# Nanobody mutations against a Bacillaceae SCP2 domain-containing protein

The target is an SCP2 domain-containing protein from Bacillaceae.

Target sequence: MTEIGEIFQRIGGKLKADPSLTKGLAAVYQFQFHDDGSVFQLILNGENSRIEKKEAESPQCTLVMTKEDFIRMTEGNLNGTKAFMSGRLKIKGDMGLALKLQDLFASFRKAANG

Starting nanobody, numbered sequentially along the chain: EVQLVESGGGVVQPGGSLRLSCAASGFTIGSSVMYWYRQAAGIERELIASILPNDRIEYVDSVKGRFTISRDNSENTMYLQMNSLRAEDTGLYYCAAGVELYDSSGRKYFKPYWGQGTLVTVSS

Predicted starting complex, target first:
């Protein structure tokens, strides 16, 4: 039951190992999971990038989705636009940041360390 | 009431051109993400082009160089110029939008809306 937590922990490790994975993006992403109401933040800030299991900072982009869809997104197996247009994914705040997320997760998948 | 109304579909020979229009009402297209989708018979709808509020434009590879998305904010209308049409382009073309809305607390969120579609048939 911690698969989401393990994924976020791995992303956090990769960001600590290689801050350039953010491609210069500074942003606070929030993921709200329908399944149990849990909240995670992906905070991108160069060398200070981190994961939080709470609303630690005011988010600029919030994605509301299921844990299953999040896993698919991190694997490159979710079409984010299709999920949004079908209502499975809700987006609050900055849509431009939401659109960049697919490329960001692609960078995390390619990273060998972390 | 948000509405998206497509027009401009029709029958055209291979190599021909069509221009599709999407008239929007109930929201300002300049602040929304706007999309064109198409659906061939028996297949899921596919995204083919998008335009963001900052005018960033994306196309799928199969239409790059042949299709041009644009919008006219003063007419609140989006367009798809389709050139060098092929039989594979036959399908129902939908205008779609991620409409920027505000909840009772003034927080921004986005909601999807779809038009009814306009038919494009490319045949000799």
């Amino acid at each position: 039951m911690t698969e989401i937590g393990e994924i976020f922990q791995r992303i956090g490790g990769k960001l600590k190992a290689d801050p350039s994975l953010t491609k210069g993006l500074a942003a606070v992403y929030q993921f709200q999971f329908h399944d149990d109401g849990s909240v995670f933040q992906l905070i991108l800030n160069g060398e200070n990038s981190r994961i939080e299991k709470k609303e630690a900072e005011s988010p600029q982009c919030t994605l509301v989705m299921t844990k299953e869809d999040f896993i698919r997104m991190t694997e490159g197996n979710l079409n984010g636009t299709k999920a949004f247009m079908s209502g499975r994914l809700k987006i609050k705040g900055d849509m431009g940041l939401a659109l960049k997320l697919q490329d960001l997760f692609a960078s995390f998948r390619k990273a060998a360390n972390g | 009431e948000v509405q998206l109304v497509e027009s401009g579909g029709g029958v055209v020979q291979p190599g021909g051109s069509l221009r599709l229009s999407c008239a929007a009402s109930g929201f300002t297209i300049g602040s929304s993400v706007m999309y064109w989708y198409r659906q061939a018979a028996g297949i899921e709808r596919e995204l083919i082009a998008s335009i963001l509020p900052n005018d960033r434009i994306e196309y799928v590879d199969s239409v790059k160089g042949r299709f041009t998305i644009s919008r006219d904010n003063s007419e609140n209308t989006m367009y798809l110029q389709m050139n060098s049409l092929r039989a594979e382009d036959t399908g129902l073309y939908y205008c779609a939008a991620g409409v920027e809305l505000y909840d009772s607390s003034g927080r921004k969120y986005f909601k999807p809306y779809w038009g009814q579609g306009t038919l494009v048939t490319v045949s000799s």

All structures and effects described here come from computed models and an assessment of their interfaces, not from measurement.

## Step 1: K111->E

What does reversing a charge in the nanobody's CDR3 do? K111->E is predicted to improve binding over the starting design.

K111 only grazes target F84, whereas E111 forms a salt bridge with target K90. The gain probably comes from offering that lysine an opposite charge in place of a like one. This variant becomes the reference, the best design so far, on which the next mutation is made and judged.

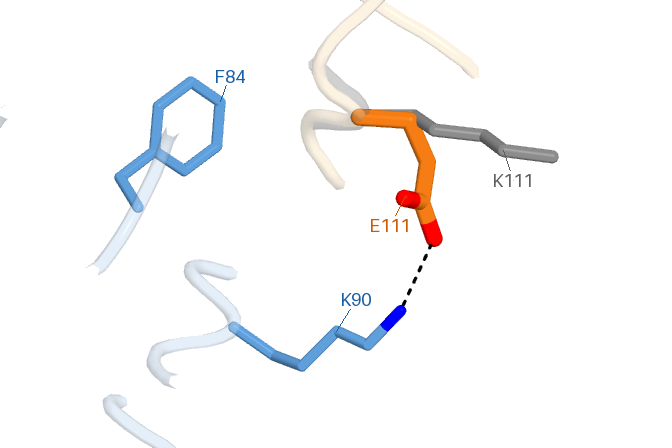
K111->E near target F84 and K90, with the old side chain in gray, the new one in orange and target residues in blue. These views use one predicted model apiece and draw its polar contacts as dashes; some don't hold up in repeat predictions, and the text doesn't count them.

## Step 2: F110->Y

Does a hydroxyl on the neighboring CDR3 ring matter? F110->Y leaves predicted binding about the same.

Both rings rest against target F84, I91 and M95, and both residues make a backbone-to-backbone hydrogen bond with I91. Tyrosine adds a hydrogen bond to the backbone of target G93, but the cost of taking its hydroxyl out of water may cancel the benefit. The reference keeps F110.

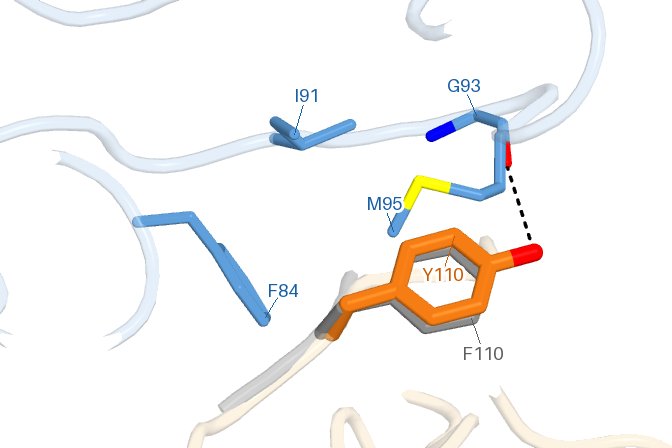
F110->Y among target F84, I91, G93 and M95.

## Step 3: A96->L

What happens when a small residue at the base of CDR3 grows? A96->L is predicted to impair binding severely.

A96 makes only glancing contact with target M85. With leucine, the nanobody cannot be placed reliably on the target, so there are no new contacts to interpret. One possibility is that the larger side chain crowds the base of the loop. A96 stays.

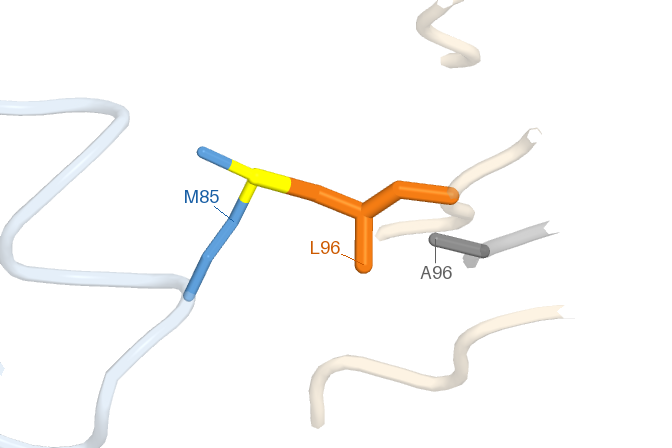
A96->L beside target M85.

## Step 4: A96->V

How does a shorter branched side chain fare at the same position? A96->V is computed to be strongly unfavorable.

Alanine's light contact with target M85 again gives way to a complex with no dependable arrangement. Since valine and leucine both fare so poorly, the position seems to have little room for anything beyond a methyl group. The reference is unchanged.

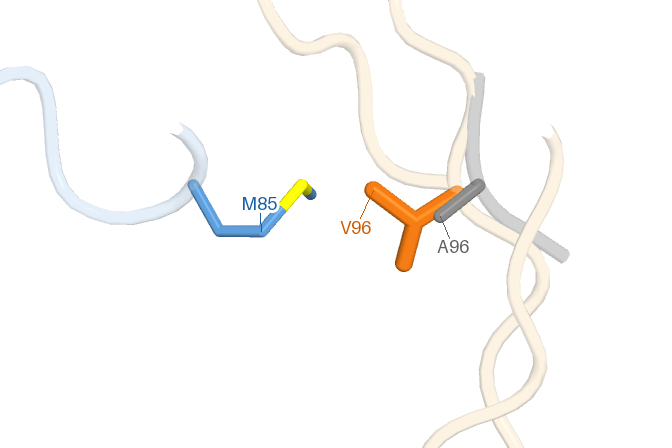
A96->V beside target M85.

## Step 5: P112->M

Can a flexible hydrophobic residue stand in for the CDR3 proline? With P112->M, the nanobody is predicted to bind far more weakly.

P112 sits against F84 and M85 on a target helix, while the methionine variant has no trustworthy bound model. Proline offers a compact nonpolar surface and also restricts the backbone, and methionine may be unable to reproduce that combination. P112 is retained.

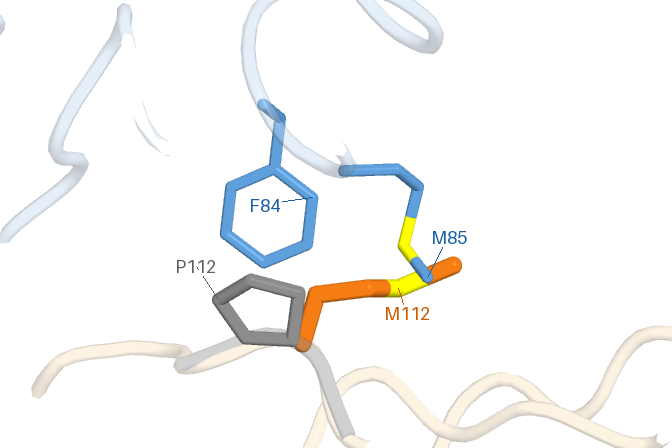
P112->M near target F84 and M85, with the variant laid onto the reference's pose.

## Step 6: G98->E

What follows from replacing a CDR3 glycine with an acidic residue? The predicted effect of G98->E is negative.

G98 scarcely reaches target F84, and E98 lies against it more fully. That contact, however, brings a charged group toward a nonpolar ring, where it probably loses water without gaining a partner. The reference keeps G98.

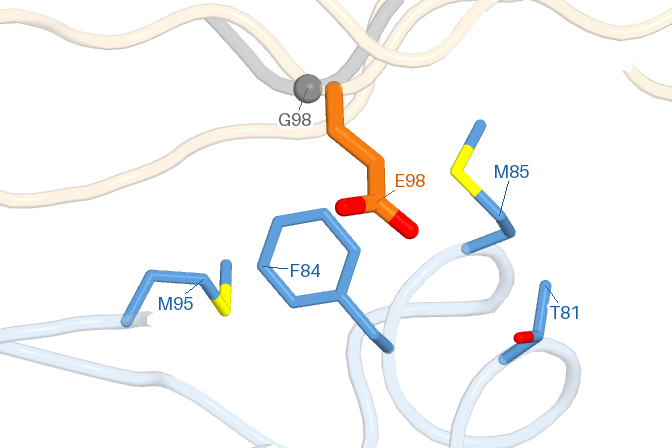
G98->E with target T81, F84, M85 and M95.

## Step 7: P112->V

What if the proline's replacement is close to it in size? P112->V is predicted to diminish binding sharply.

Where proline meets target F84 and M85, valine yields no reliable binding geometry. Being small and nonpolar is apparently not enough, which points to the shape of the proline ring or its hold on the backbone. P112 stays.

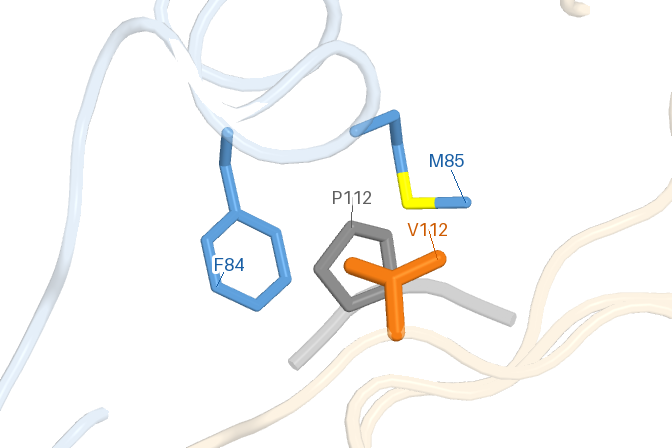
P112->V beside target F84 and M85.

## Step 8: P112->E

How does this position respond to a charge? P112->E is computed to be highly unfavorable.

The model again fails to settle on a bound arrangement. Glutamate removes the ring and would present a carboxylate to the nonpolar side chains of target F84 and M85. Uncharged replacements also fare badly, so charge need not be the main cause. The reference is unchanged.

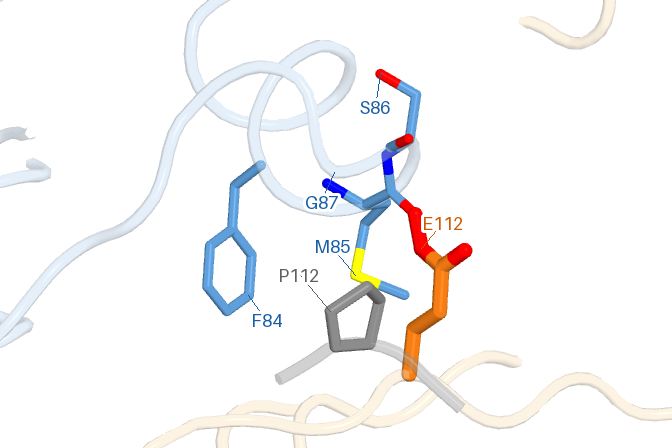
P112->E with target F84, M85, S86 and G87.

## Step 9: F110->W

What does a larger aromatic ring do at nanobody position 110? F110->W is predicted to boost binding.

Tryptophan keeps phenylalanine's contacts with target F84, I91 and M95, preserves the backbone pairing with I91, and adds a hydrogen bond to the backbone of target G93. Tyrosine also reaches G93 in step 2 without a gain, so the bond alone is an unlikely explanation. The broader indole may cover the hydrophobic patch more fully, or present its donor at a better angle. W110 joins E111 in the reference.

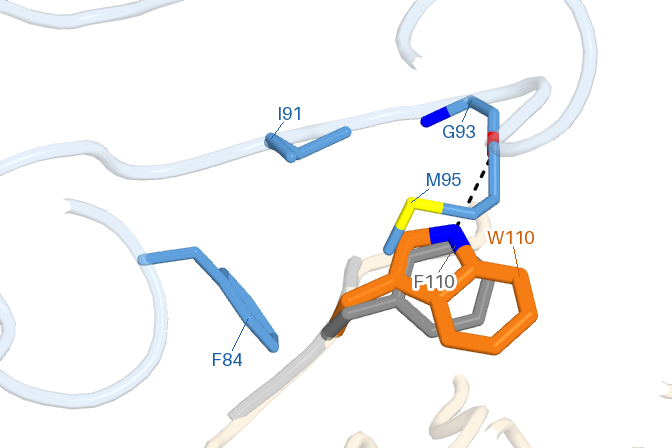
F110->W among target F84, I91, G93 and M95.

## Step 10: E111->Y

How does an aromatic residue compare with the acid at nanobody position 111? The E111->Y variant is predicted to bind more weakly.

The salt bridge with target K90 disappears, and tyrosine only brushes target F84, much as the original lysine does. Taken together, the variants suggest that this position contributes mainly through charge pairing. E111 is kept.

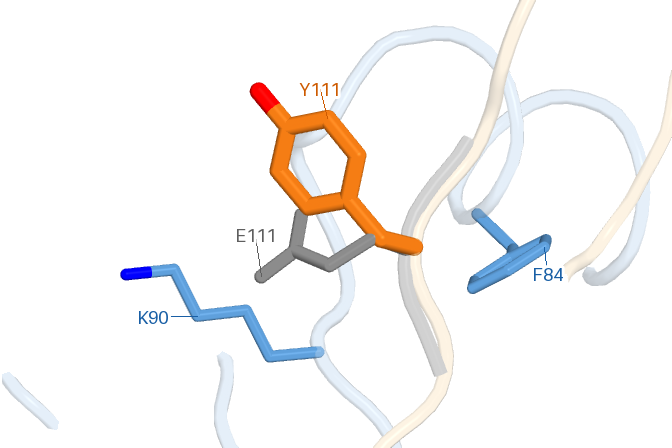
E111->Y near target F84 and K90.

## Step 11: P112->M

Does methionine at nanobody position 112 behave differently with W110 in place? The predicted effect of P112->M is once more strongly negative.

Proline's fit against target F84 and M85 is replaced by a complex too uncertain to read. The nearby tryptophan does not appear to make up for whatever proline supplies, and the reference keeps P112.

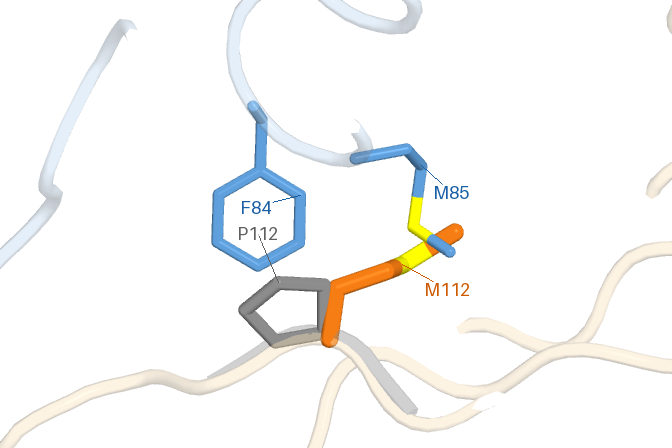
P112->M beside target F84 and M85, with the variant overlaid on the pose of the W110 reference.

## Step 12: A97->W

What happens when a bulky ring replaces the alanine next to nanobody A96? A97->W is predicted to impair binding.

Despite its size, tryptophan has only the same marginal contact with target M85 as alanine. Elsewhere, nanobody P53 comes to rest on target L99, which may reflect a shift in how the binder sits. These contacts do not explain the loss. A97 stays.

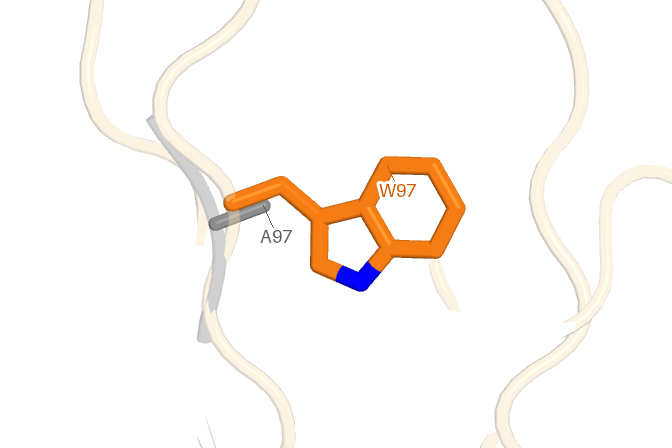
A97->W, with no target residue close enough to be drawn.

## Step 13: K108->H

Can histidine take the place of the CDR3 lysine at position 108? K108->H is predicted to diminish binding greatly.

K108 lies against G93 in a target loop, and their backbones share a hydrogen bond. H108 keeps the contact but loses the bond. A side chain can influence where its own backbone sits, so histidine may pull this stretch out of alignment with the target. The reference retains K108.

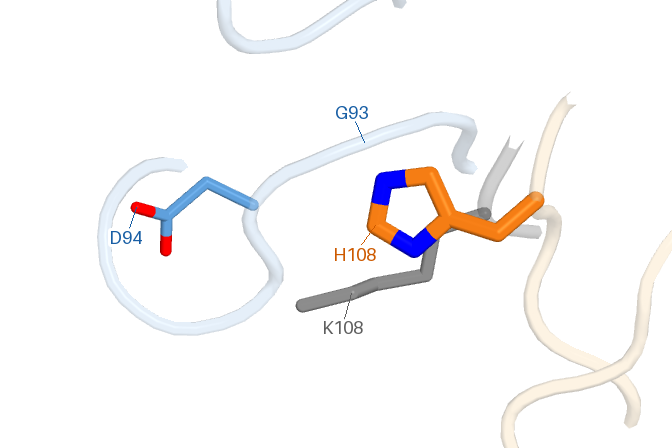
K108->H near target G93 and D94.

## Step 14: G98->A

What does a single methyl group do at nanobody position 98? G98->A is computed to be roughly neutral.

Glycine skims target F84 and M85, while alanine makes firmer contact with F84. Glutamate reaches that ring too, so its penalty in step 6 more likely reflects charge or bulk than a strict need for glycine. With no clear gain, G98 remains.

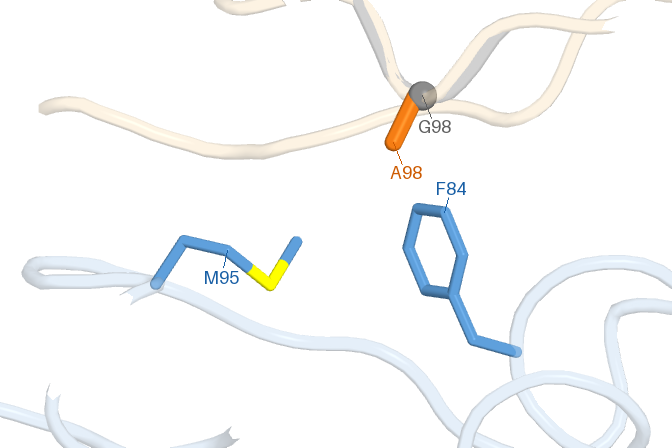
G98->A near target F84 and M95.

## Step 15: P53->F

What comes of exchanging the CDR2 proline for an aromatic residue? With P53->F, the nanobody is predicted to bind more tightly.

P53 has no consistent contact with the target, but F53 lies across target M95, G96 and L99. Glycine leaves an open spot on a helix, and a flat ring plausibly fits there between the nonpolar side chains. Nanobody L52 loses its contact with target L99, yet the exchange is favorable overall in the model. F53 is carried forward with W110 and E111.

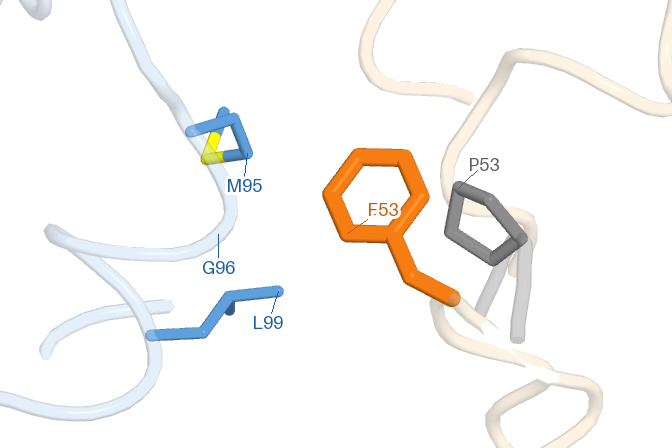
P53->F with target M95, G96 and L99, with the old binder laid onto the new pose.

## Step 16: P112->Y

How does a similar exchange play out at the CDR3 proline? P112->Y is predicted to impair binding drastically.

No credible bound arrangement emerges with tyrosine. Unlike the CDR2 proline, P112 already has close partners in target F84 and M85, and its ring probably helps shape the segment that carries W110 and E111. The reference keeps it.

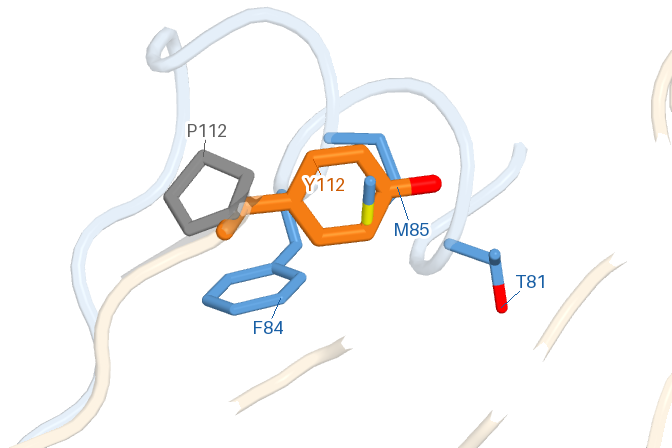
P112->Y near target T81, F84 and M85, with the variant laid onto the reference's pose.

## Step 17: W110->Y

How does tyrosine compare directly with tryptophan at nanobody position 110? W110->Y is computed to be unfavorable.

Tyrosine still touches target F84 and M95 and keeps the backbone hydrogen bond with target I91. It loses the packing against I91 and the hydrogen bond to target G93, although it makes both in step 2. The smaller ring may engage this patch less consistently than the indole does. W110 stays.

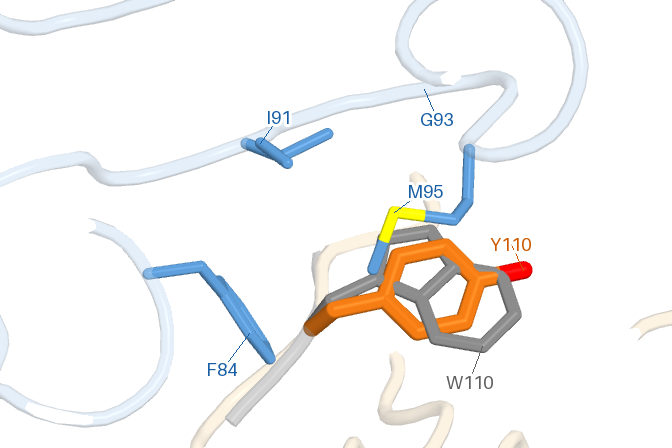
W110->Y among target F84, I91, G93 and M95.

## The design with P53->F, F110->W and K111->E

The best design of the series combines P53->F, F110->W and K111->E. It is predicted to bind far more tightly than the starting nanobody, and its interface is modelled with confidence.

Final sequence: EVQLVESGGGVVQPGGSLRLSCAASGFTIGSSVMYWYRQAAGIERELIASILFNDRIEYVDSVKGRFTISRDNSENTMYLQMNSLRAEDTGLYYCAAGVELYDSSGRKYWEPYWGQGTLVTVSS

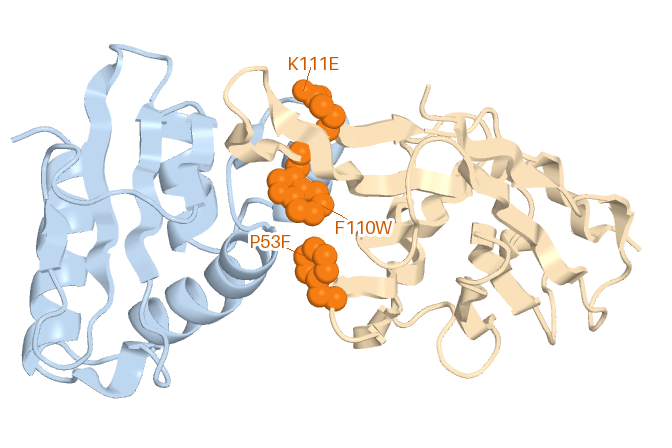
The whole final complex, with the target in pale blue, the nanobody in pale orange and the side chains that differ from the start as orange spheres.

## What this target wants from a binder

The predictions favor well-fitted rings over the target's nonpolar surface. Tryptophan is the preferred residue of those tried at binder position 110, where it covers target F84, I91 and M95 and hydrogen-bonds to G93. Phenylalanine at binder position 53 extends the coverage across target M95, G96 and L99. Binder position 112 calls for proline against target F84 and M85, as every replacement tried carries a large predicted penalty.

Around this core, the models favor an acidic side chain at binder position 111 for target K90, and lysine at 108, whose backbone pairs with target G93. Binder Y35 meets target T81 and M85, binder E44 forms a salt bridge with target K82, binder Y109 rests on target K92, and binder W114 contacts target M85 and hydrogen-bonds to its backbone. These supporting positions are not varied, so their preferences remain untested.

The predictions argue against enlarging binder A96, placing tryptophan at 97, glutamate at 98 or histidine at 108, and giving up the salt bridge at 111. They also show that an added contact does not ensure a gain: the favored side chains match the chemistry of the target surface while leaving the CDR3 backbone pairing intact.